Q: How does a binder cover exposed hydrophobic side chains while accommodating the charges around them? That is the problem at a mostly helical site on a rhodanese-like domain-containing protein, and the binder here is a nanobody.

The target sequence is: MTDAVNHDAELDASGLNCPLPLLKAKMELNRLASGAVLKVIATDAGSQRDFRTFARLAGHVLLHEEADNGVYRYWLRKA

The starting nanobody is: EVQLVESGGGLVKPGGSLRLSCAASGFTVDDRIMAWFRQAPGKEREFVSAIVILRHTQYADSVKGRFTISRDNAKNSLYLQMNSLRAEDTAVYYCAARRFTHEFEIRAEDMDYWGQGTLVTVSS

The predicted pose of the binder on its target:
Amino acid sequence: MTDAVNHDAELDASGLNCPLPLLKAKMELNRLASGAVLKVIATDAGSQRDFRTFARLAGHVLLHEEADNGVYRYWLRKA
Amino acid sequence: EVQLVESGGGLVKPGGSLRLSCAASGFTVDDRIMAWFRQAPGKEREFVSAIVILRHTQYADSVKGRFTISRDNAKNSLYLQMNSLRAEDTAVYYCAARRFTHEFEIRAEDMDYWGQGTLVTVSS
Repeated sequence: MTDAVNHDAELDASGLNCPLPLLKAKMELNRLASGAVLKVIATDAGSQRDFRTFARLAGHVLLHEEADNGVYRYWLRKA
Repeated sequence: EVQLVESGGGLVKPGGSLRLSCAASGFTVDDRIMAWFRQAPGKEREFVSAIVILRHTQYADSVKGRFTISRDNAKNSLYLQMNSLRAEDTAVYYCAARRFTHEFEIRAEDMDYWGQGTLVTVSS
């Protein structure tokens, strides 16, 4: 199975309630170079709103998102 | 240079309302954990409210349902709407900021920057 989007780093935030997935993702993105892609895995439905809003306000690009049976995946490219 | 400047304090009767403002310079308010603390005469500085990230907020139990924290990214400012004020809310109110960490607890000793404070007096 081939991912539609390549990523440079992965954060597994499964089982964490908002805003913890976003806080952890921001800390991971701070470590990455501009243009790098972070894949985030979360299980809190509230993360969808958080990551969409965060990417827009921070200027990151939300390249792709998936929702499958309570599992949410986000690919964010650092600005 | 980082600066936090509070305003909006004053004298108000019990049951009244007041809105505090905190103008930030030297950083953008959405890139920090922003908080309000207060200090009553003879007491230690205590946590009031914080915006952790985006719209995620925390409140001290004593102010829940009465105070509302908010921010305006365009004006680079933090606000505290205080309703149903009581005599025990009398204090100097401080705006404060710290860097993001994985720690969720907001404590005074962890704040990186403080404003000068604005006095709120709730009295008949």

A: Burying nonpolar surface is generally favorable, but burying a charge without a partner is costly. In the starting model, the nanobody's CDR2 and CDR3 loops cover target Pro19, Leu22 and Leu23, while Asp31 in CDR1 pairs with target Lys26. Numbering is sequential along each chain, not an antibody scheme. None of these binders has been made or assayed, so every structure and outcome is a computed prediction.

Q: What is the predicted binding consequence of Arg55Gly with Phe104Glu?

A: Decline. In the starting design, CDR2's Arg55 rests against target Arg49 despite their like charges, and CDR3's Phe104 lies on target Pro19. The mutant has no reliable pose, but glycine may loosen its loop, and glutamate may be a poor neighbor for proline. The start remains the running best.

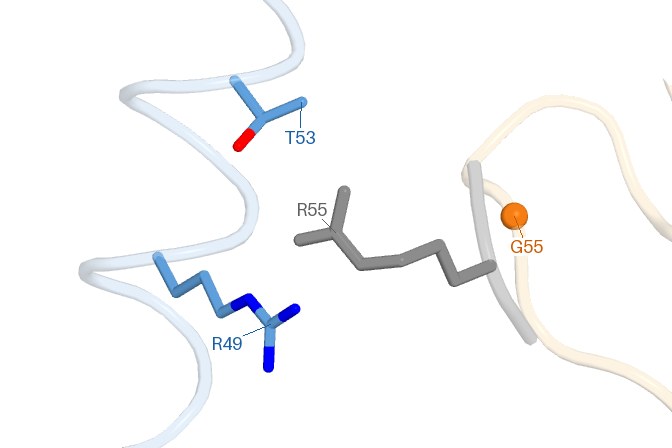
Arg55Gly is overlaid on the earlier pose, with the old side chain gray, the new residue orange, and target Arg49 and Thr53 blue. Each close-up shows one of several predicted models, with close polar atoms joined by dashes; the description keeps to bonds found in a majority of the models.

Q: After Asp31Gly and Leu54Trp, how well does the nanobody bind?

A: Probably less well than before. Glycine cannot keep Asp31's salt bridge to target Lys26. Binder Leu54, in CDR2, sits among target Leu22, Asp50, Thr53 and Phe54, where tryptophan may be too bulky. The mutant cannot be placed with confidence, and neither mutation is kept.

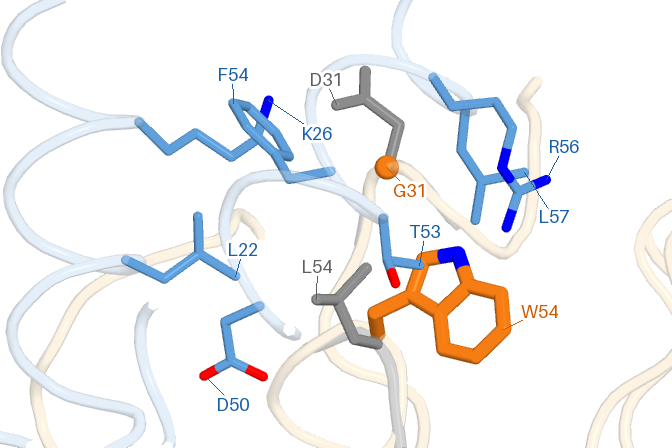
Leu54Trp and Asp31Gly are overlaid on the earlier pose near target Leu22, Lys26 and Phe54.

Q: Any binding benefit from His56Ile with Thr101Trp?

A: None; the pair is a predicted liability and is set aside. CDR2's His56 touches target Pro19 and hydrogen-bonds to target Asp50, a bond isoleucine's side chain cannot make. CDR3's Thr101 only grazes target Met27. Where the larger tryptophan would go is unclear, since the mutant's pose is uncertain.

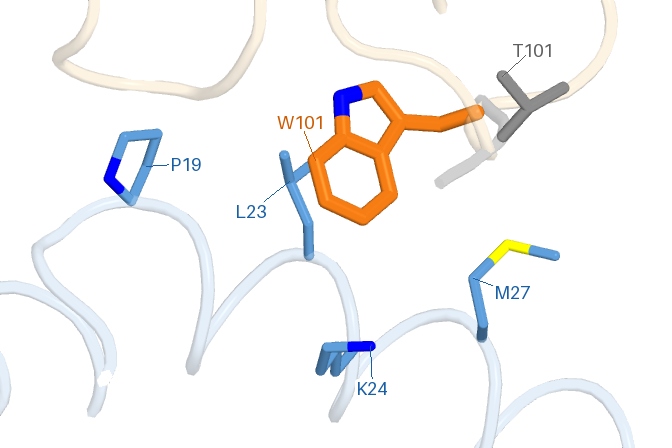
Thr101Trp is overlaid on the earlier pose near target Leu23, Lys24 and Met27.

Q: Is His56Tyr with Phe100Ile a gain-of-affinity combination?

A: No, predicted affinity is about unchanged. Binder Tyr56 keeps histidine's contacts, including the hydrogen bond, and adds target Cys18. In CDR3, Phe100 lies against target Leu23 and Lys26, whereas isoleucine retains only the lysine. Binder His102 also loses target Met27. Gains and losses may cancel, and the running best stays.

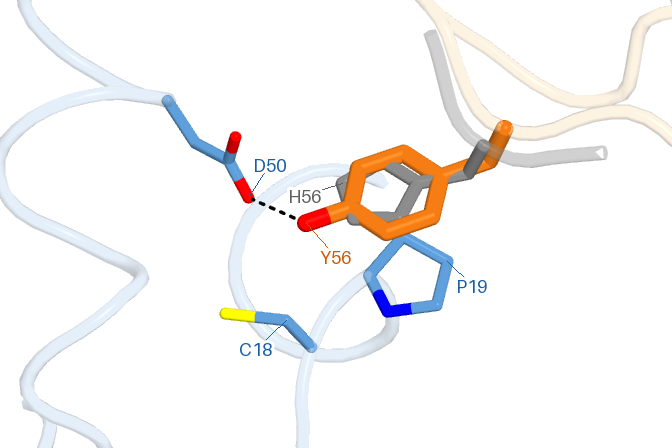
His56Tyr is shown with target Cys18, Pro19 and Asp50.

Q: What's the likely effect of His56Tyr with His102Glu?

A: Likely a gain in binding. Binder Tyr56 again adds target Cys18. In CDR3, Glu102 keeps histidine's contact with target Met27 and also lies against target Lys24, forming a salt bridge. Pairing those opposite charges plausibly helps, though neither mutation is tried alone. Both enter the running best.

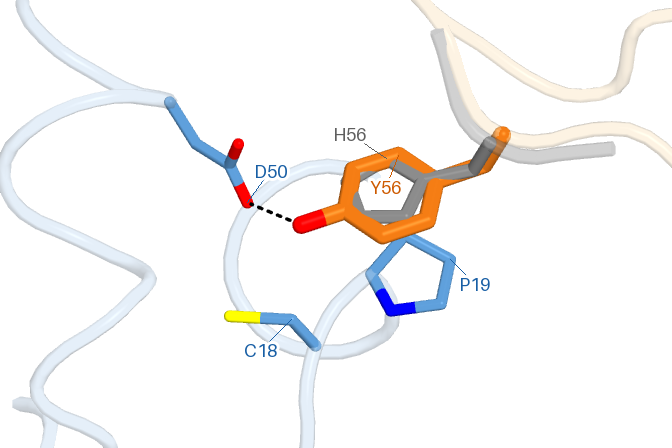
His56Tyr appears beside target Cys18, Pro19 and Asp50.

Q: I'm tempted to drop Asp30Leu with Asp31Asn from the panel. Would that mean missing a better binder?

A: No, it is predicted to bind about the same. In CDR1, Leu30 settles against target Leu57, which aspartate only brushes, while neutral Asn31 gives up the salt bridge to target Lys26. New hydrophobic contact may offset the lost charge pair. Neither mutation is carried forward.

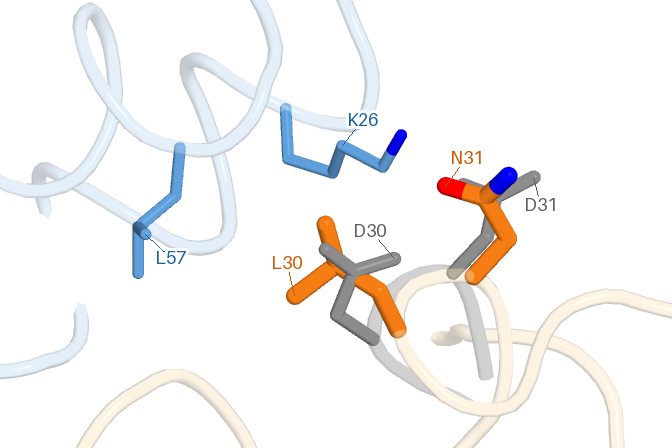
Asp30Leu and Asp31Asn are shown with target Lys26 and Leu57.

Q: Briefly, what is the binding consequence of Ile53Leu with Arg55Gly?

A: A large predicted decline. CDR2's Ile53 covers target Pro19, Leu22 and Leu23, and in the running best Arg55 has a salt bridge to target Asp50. Leucine's different branching may spoil the fit, and glycine removes the charge. No dependable pose emerges to check either idea, and both mutations are left behind.

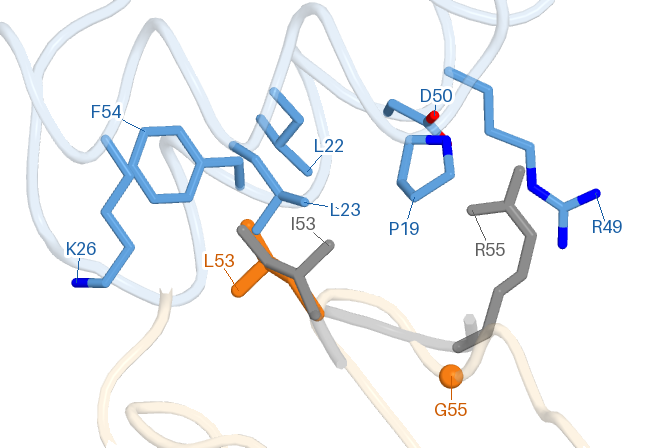
Ile53Leu and Arg55Gly are shown with target Pro19, Leu22, Leu23, Arg49 and Asp50.

Q: After Val52Ile and Phe104Met, how well does it bind?

A: Probably far better than before. CDR2's Ile52 stays on target Leu23 with one more carbon than valine. Binder Phe104 has no lasting contact in the running best, whereas flexible methionine reaches target Pro19, Leu20 and Leu23. Binder Ile53 also gains target Lys26. Fuller coverage of the nonpolar patch may explain the result, and this mutant becomes the running best.

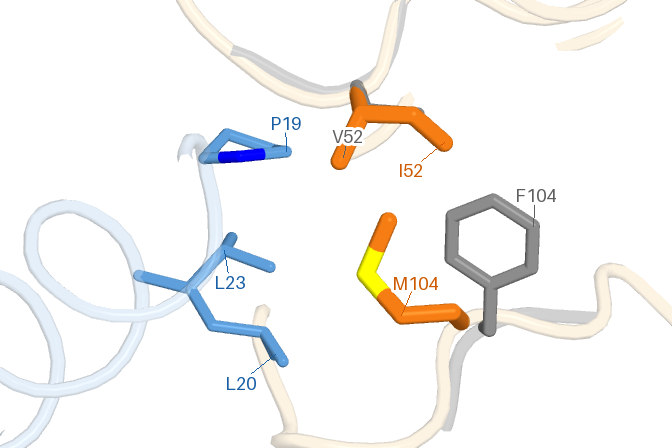
Phe104Met and Val52Ile are shown with target Pro19, Leu20 and Leu23.

Q: Any binding benefit from Tyr56His with Met104Ala?

A: Yes, a predicted benefit, and both are carried forward. The restored His56 touches target Cys18, Pro19 and Asp50 as tyrosine does, and keeps the hydrogen bond. Binder Ala104 only skims target Leu20 and Leu23, and binder Ile53 loses target Lys26. These contacts don't explain the improvement, but it suggests that methionine's packing is dispensable.

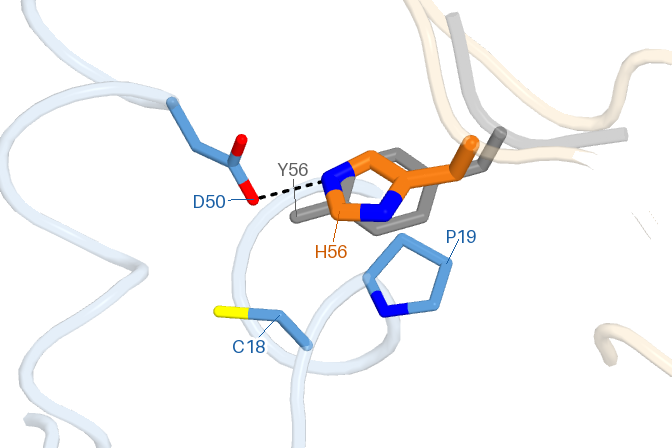
Tyr56His is shown with target Cys18, Pro19 and Asp50.

Q: Does Phe100Met with Thr101Ser raise affinity?

A: No, it sharply reduces predicted affinity, so the running best stands. Binder Met100 meets target Leu23 and Lys26 as phenylalanine does, and Ser101, like threonine, hardly reaches target Leu23 and Met27. Target Lys26 even gains a backbone hydrogen bond with binder Asp30 and contact with binder Ile53. The contacts don't account for the loss; perhaps the rigid ring or the branched threonine helps shape CDR3.

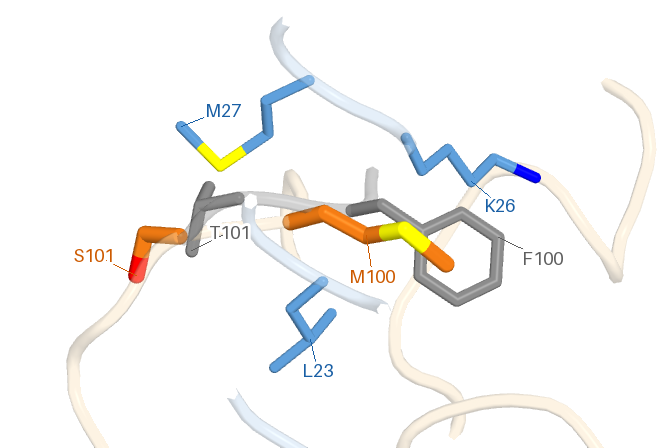
Phe100Met and Thr101Ser are shown with target Leu23, Lys26 and Met27.

Q: What's the likely effect of Arg55Tyr with Phe100Arg?

A: Likely a loss in binding. Binder Arg55 now only brushes target Arg49, whereas tyrosine hydrogen-bonds to target Arg49 and Asp50 and touches target Thr53. Binder Arg100 keeps phenylalanine's partners and adds target Met27, but puts a positive charge near target Lys26. That repulsion may outweigh the added contacts. Neither mutation is kept.

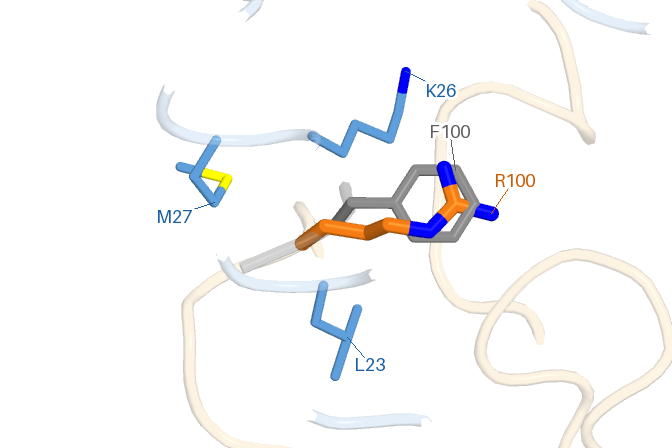
Phe100Arg is shown with target Leu23, Lys26 and Met27.

Q: Would dropping His56Lys with Glu102Leu mean missing a better binder?

A: No, drop it; predicted binding declines steeply. Leucine cannot keep binder Glu102's salt bridge to target Lys24, although it removes a like charge near target Glu28. Lysine might pair with target Asp50, but lacks the ring that binder His56 sets against target Cys18 and Pro19. With no trustworthy pose, either loss could be responsible.

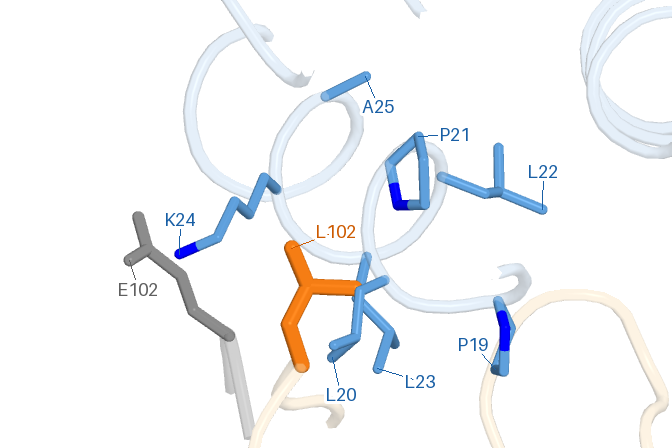
Glu102Leu is overlaid on the earlier pose near target Leu20, Leu23 and Lys24.

Q: What does Leu54Phe with Phe100Met do to binding?

A: A large decline is predicted, and the running best is unchanged. Phenylalanine may crowd the space that binder Leu54 fills beside target Leu22 and Phe54, while methionine replaces the ring on target Leu23 and Lys26. The mutant's pose is unresolved. Phe100Met also features in an earlier large loss, so Leu54Phe cannot be singled out.

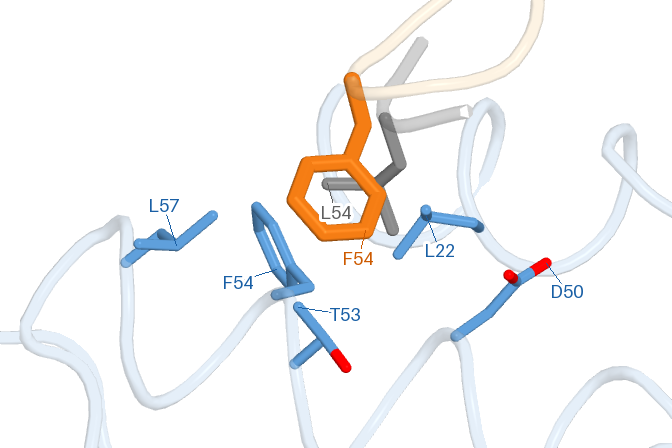
Leu54Phe is shown with target Leu22, Asp50, Thr53 and Phe54.

Q: After Leu54Val and Glu103Asp, how well does it bind?

A: Probably less well than before. Binder Val54 keeps target Leu22, Thr53 and Phe54 but no longer reaches Asp50, and binder Ile53 loses target Pro19. In CDR3, Asp103 lacks glutamate's faint contact with target Leu23. The shorter side chains may leave a looser fit, and neither is retained.

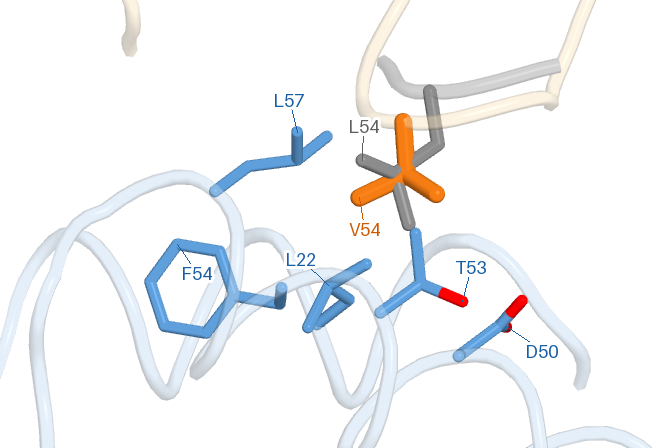
Leu54Val is shown with target Leu22, Asp50, Thr53 and Phe54.

Q: Any binding benefit from Ile52Thr with Leu54Met?

A: None; the pair is a severe predicted liability and is discarded. Threonine would bring a polar hydroxyl to where binder Ile52 meets target Leu23. Unbranched methionine may fit less snugly than leucine against target Leu22 and Phe54. Both explanations are inferences, as the mutant has no convincing pose.

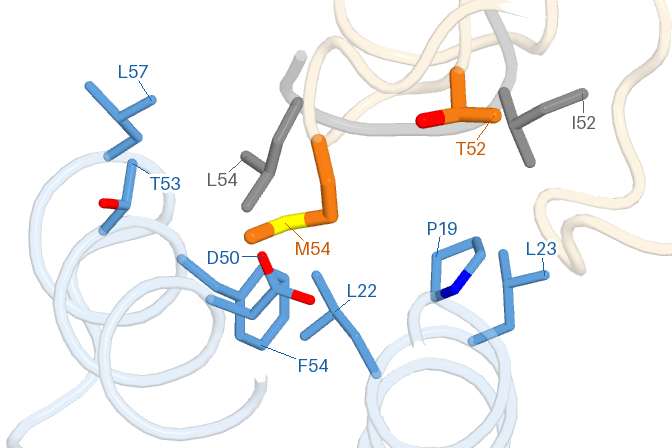
Leu54Met and Ile52Thr are overlaid on the earlier pose near target Leu22, Leu23 and Phe54.

Q: Is Asp31Trp with Leu54Met a gain-of-affinity combination?

A: No, computed affinity falls greatly, and neither mutation is adopted. Binder Asp31 by now only grazes target Lys26, so tryptophan's bulk may matter more than the lost charge. Methionine may again disturb the fit against target Leu22 and Phe54. The mutant's placement is too uncertain to tell.

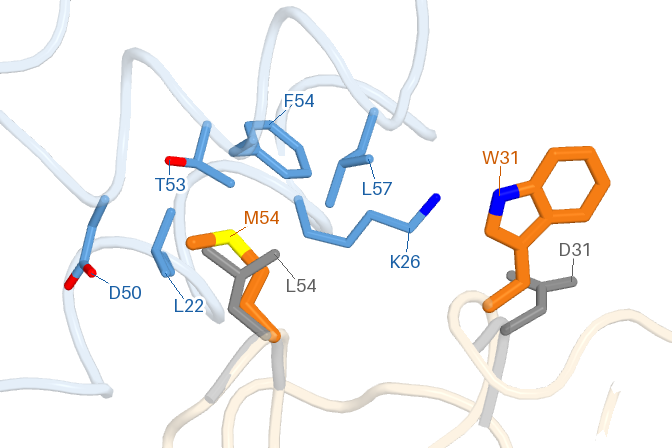
Leu54Met and Asp31Trp are shown with target Leu22, Lys26 and Phe54.

Q: Which design comes out best overall?

A: The one carrying Val52Ile, His102Glu and Phe104Ala, with position 56 back at histidine. It is predicted to bind far better than the start, with moderate confidence in the modelled interface.

Its sequence is: EVQLVESGGGLVKPGGSLRLSCAASGFTVDDRIMAWFRQAPGKEREFVSAIIILRHTQYADSVKGRFTISRDNAKNSLYLQMNSLRAEDTAVYYCAARRFTEEAEIRAEDMDYWGQGTLVTVSS

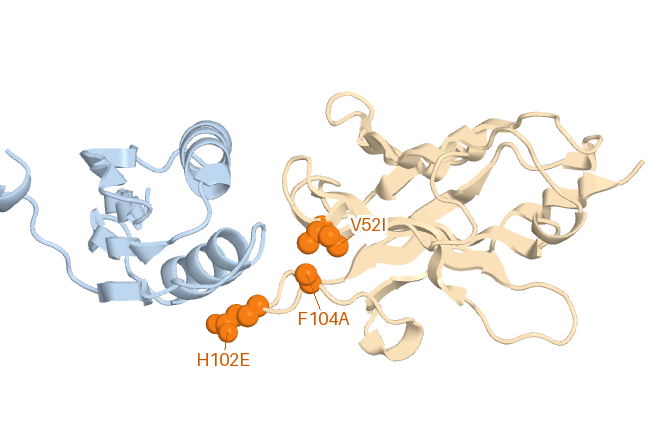
The final complex shows the target in pale blue and the binder in pale orange, with side chains that differ from the start as orange spheres.

Q: So what does this target want from a binder?

A: The predictions favor a hydrophobic center of branched side chains. Binder Ile52 sits on target Leu23, binder Ile53 spans target Pro19, Leu22 and Leu23, and binder Leu54 fits among target Leu22, Asp50, Thr53 and Phe54.

Around that center, they favor a hydrogen-bonding ring, histidine or tyrosine, at binder position 56 facing target Asp50. They also favor phenylalanine at 100 against target Leu23 and Lys26, and glutamate at 102 to pair with target Lys24. A small alanine suffices at binder position 104.

They disfavor replacing binder Leu54, or putting threonine at 52, glycine at 55, or methionine or arginine at 100. Every mutant carries two mutations, so these preferences for single positions remain inferences. Extra contacts alone do not ensure better predicted binding; shape and neighboring charge appear to matter too.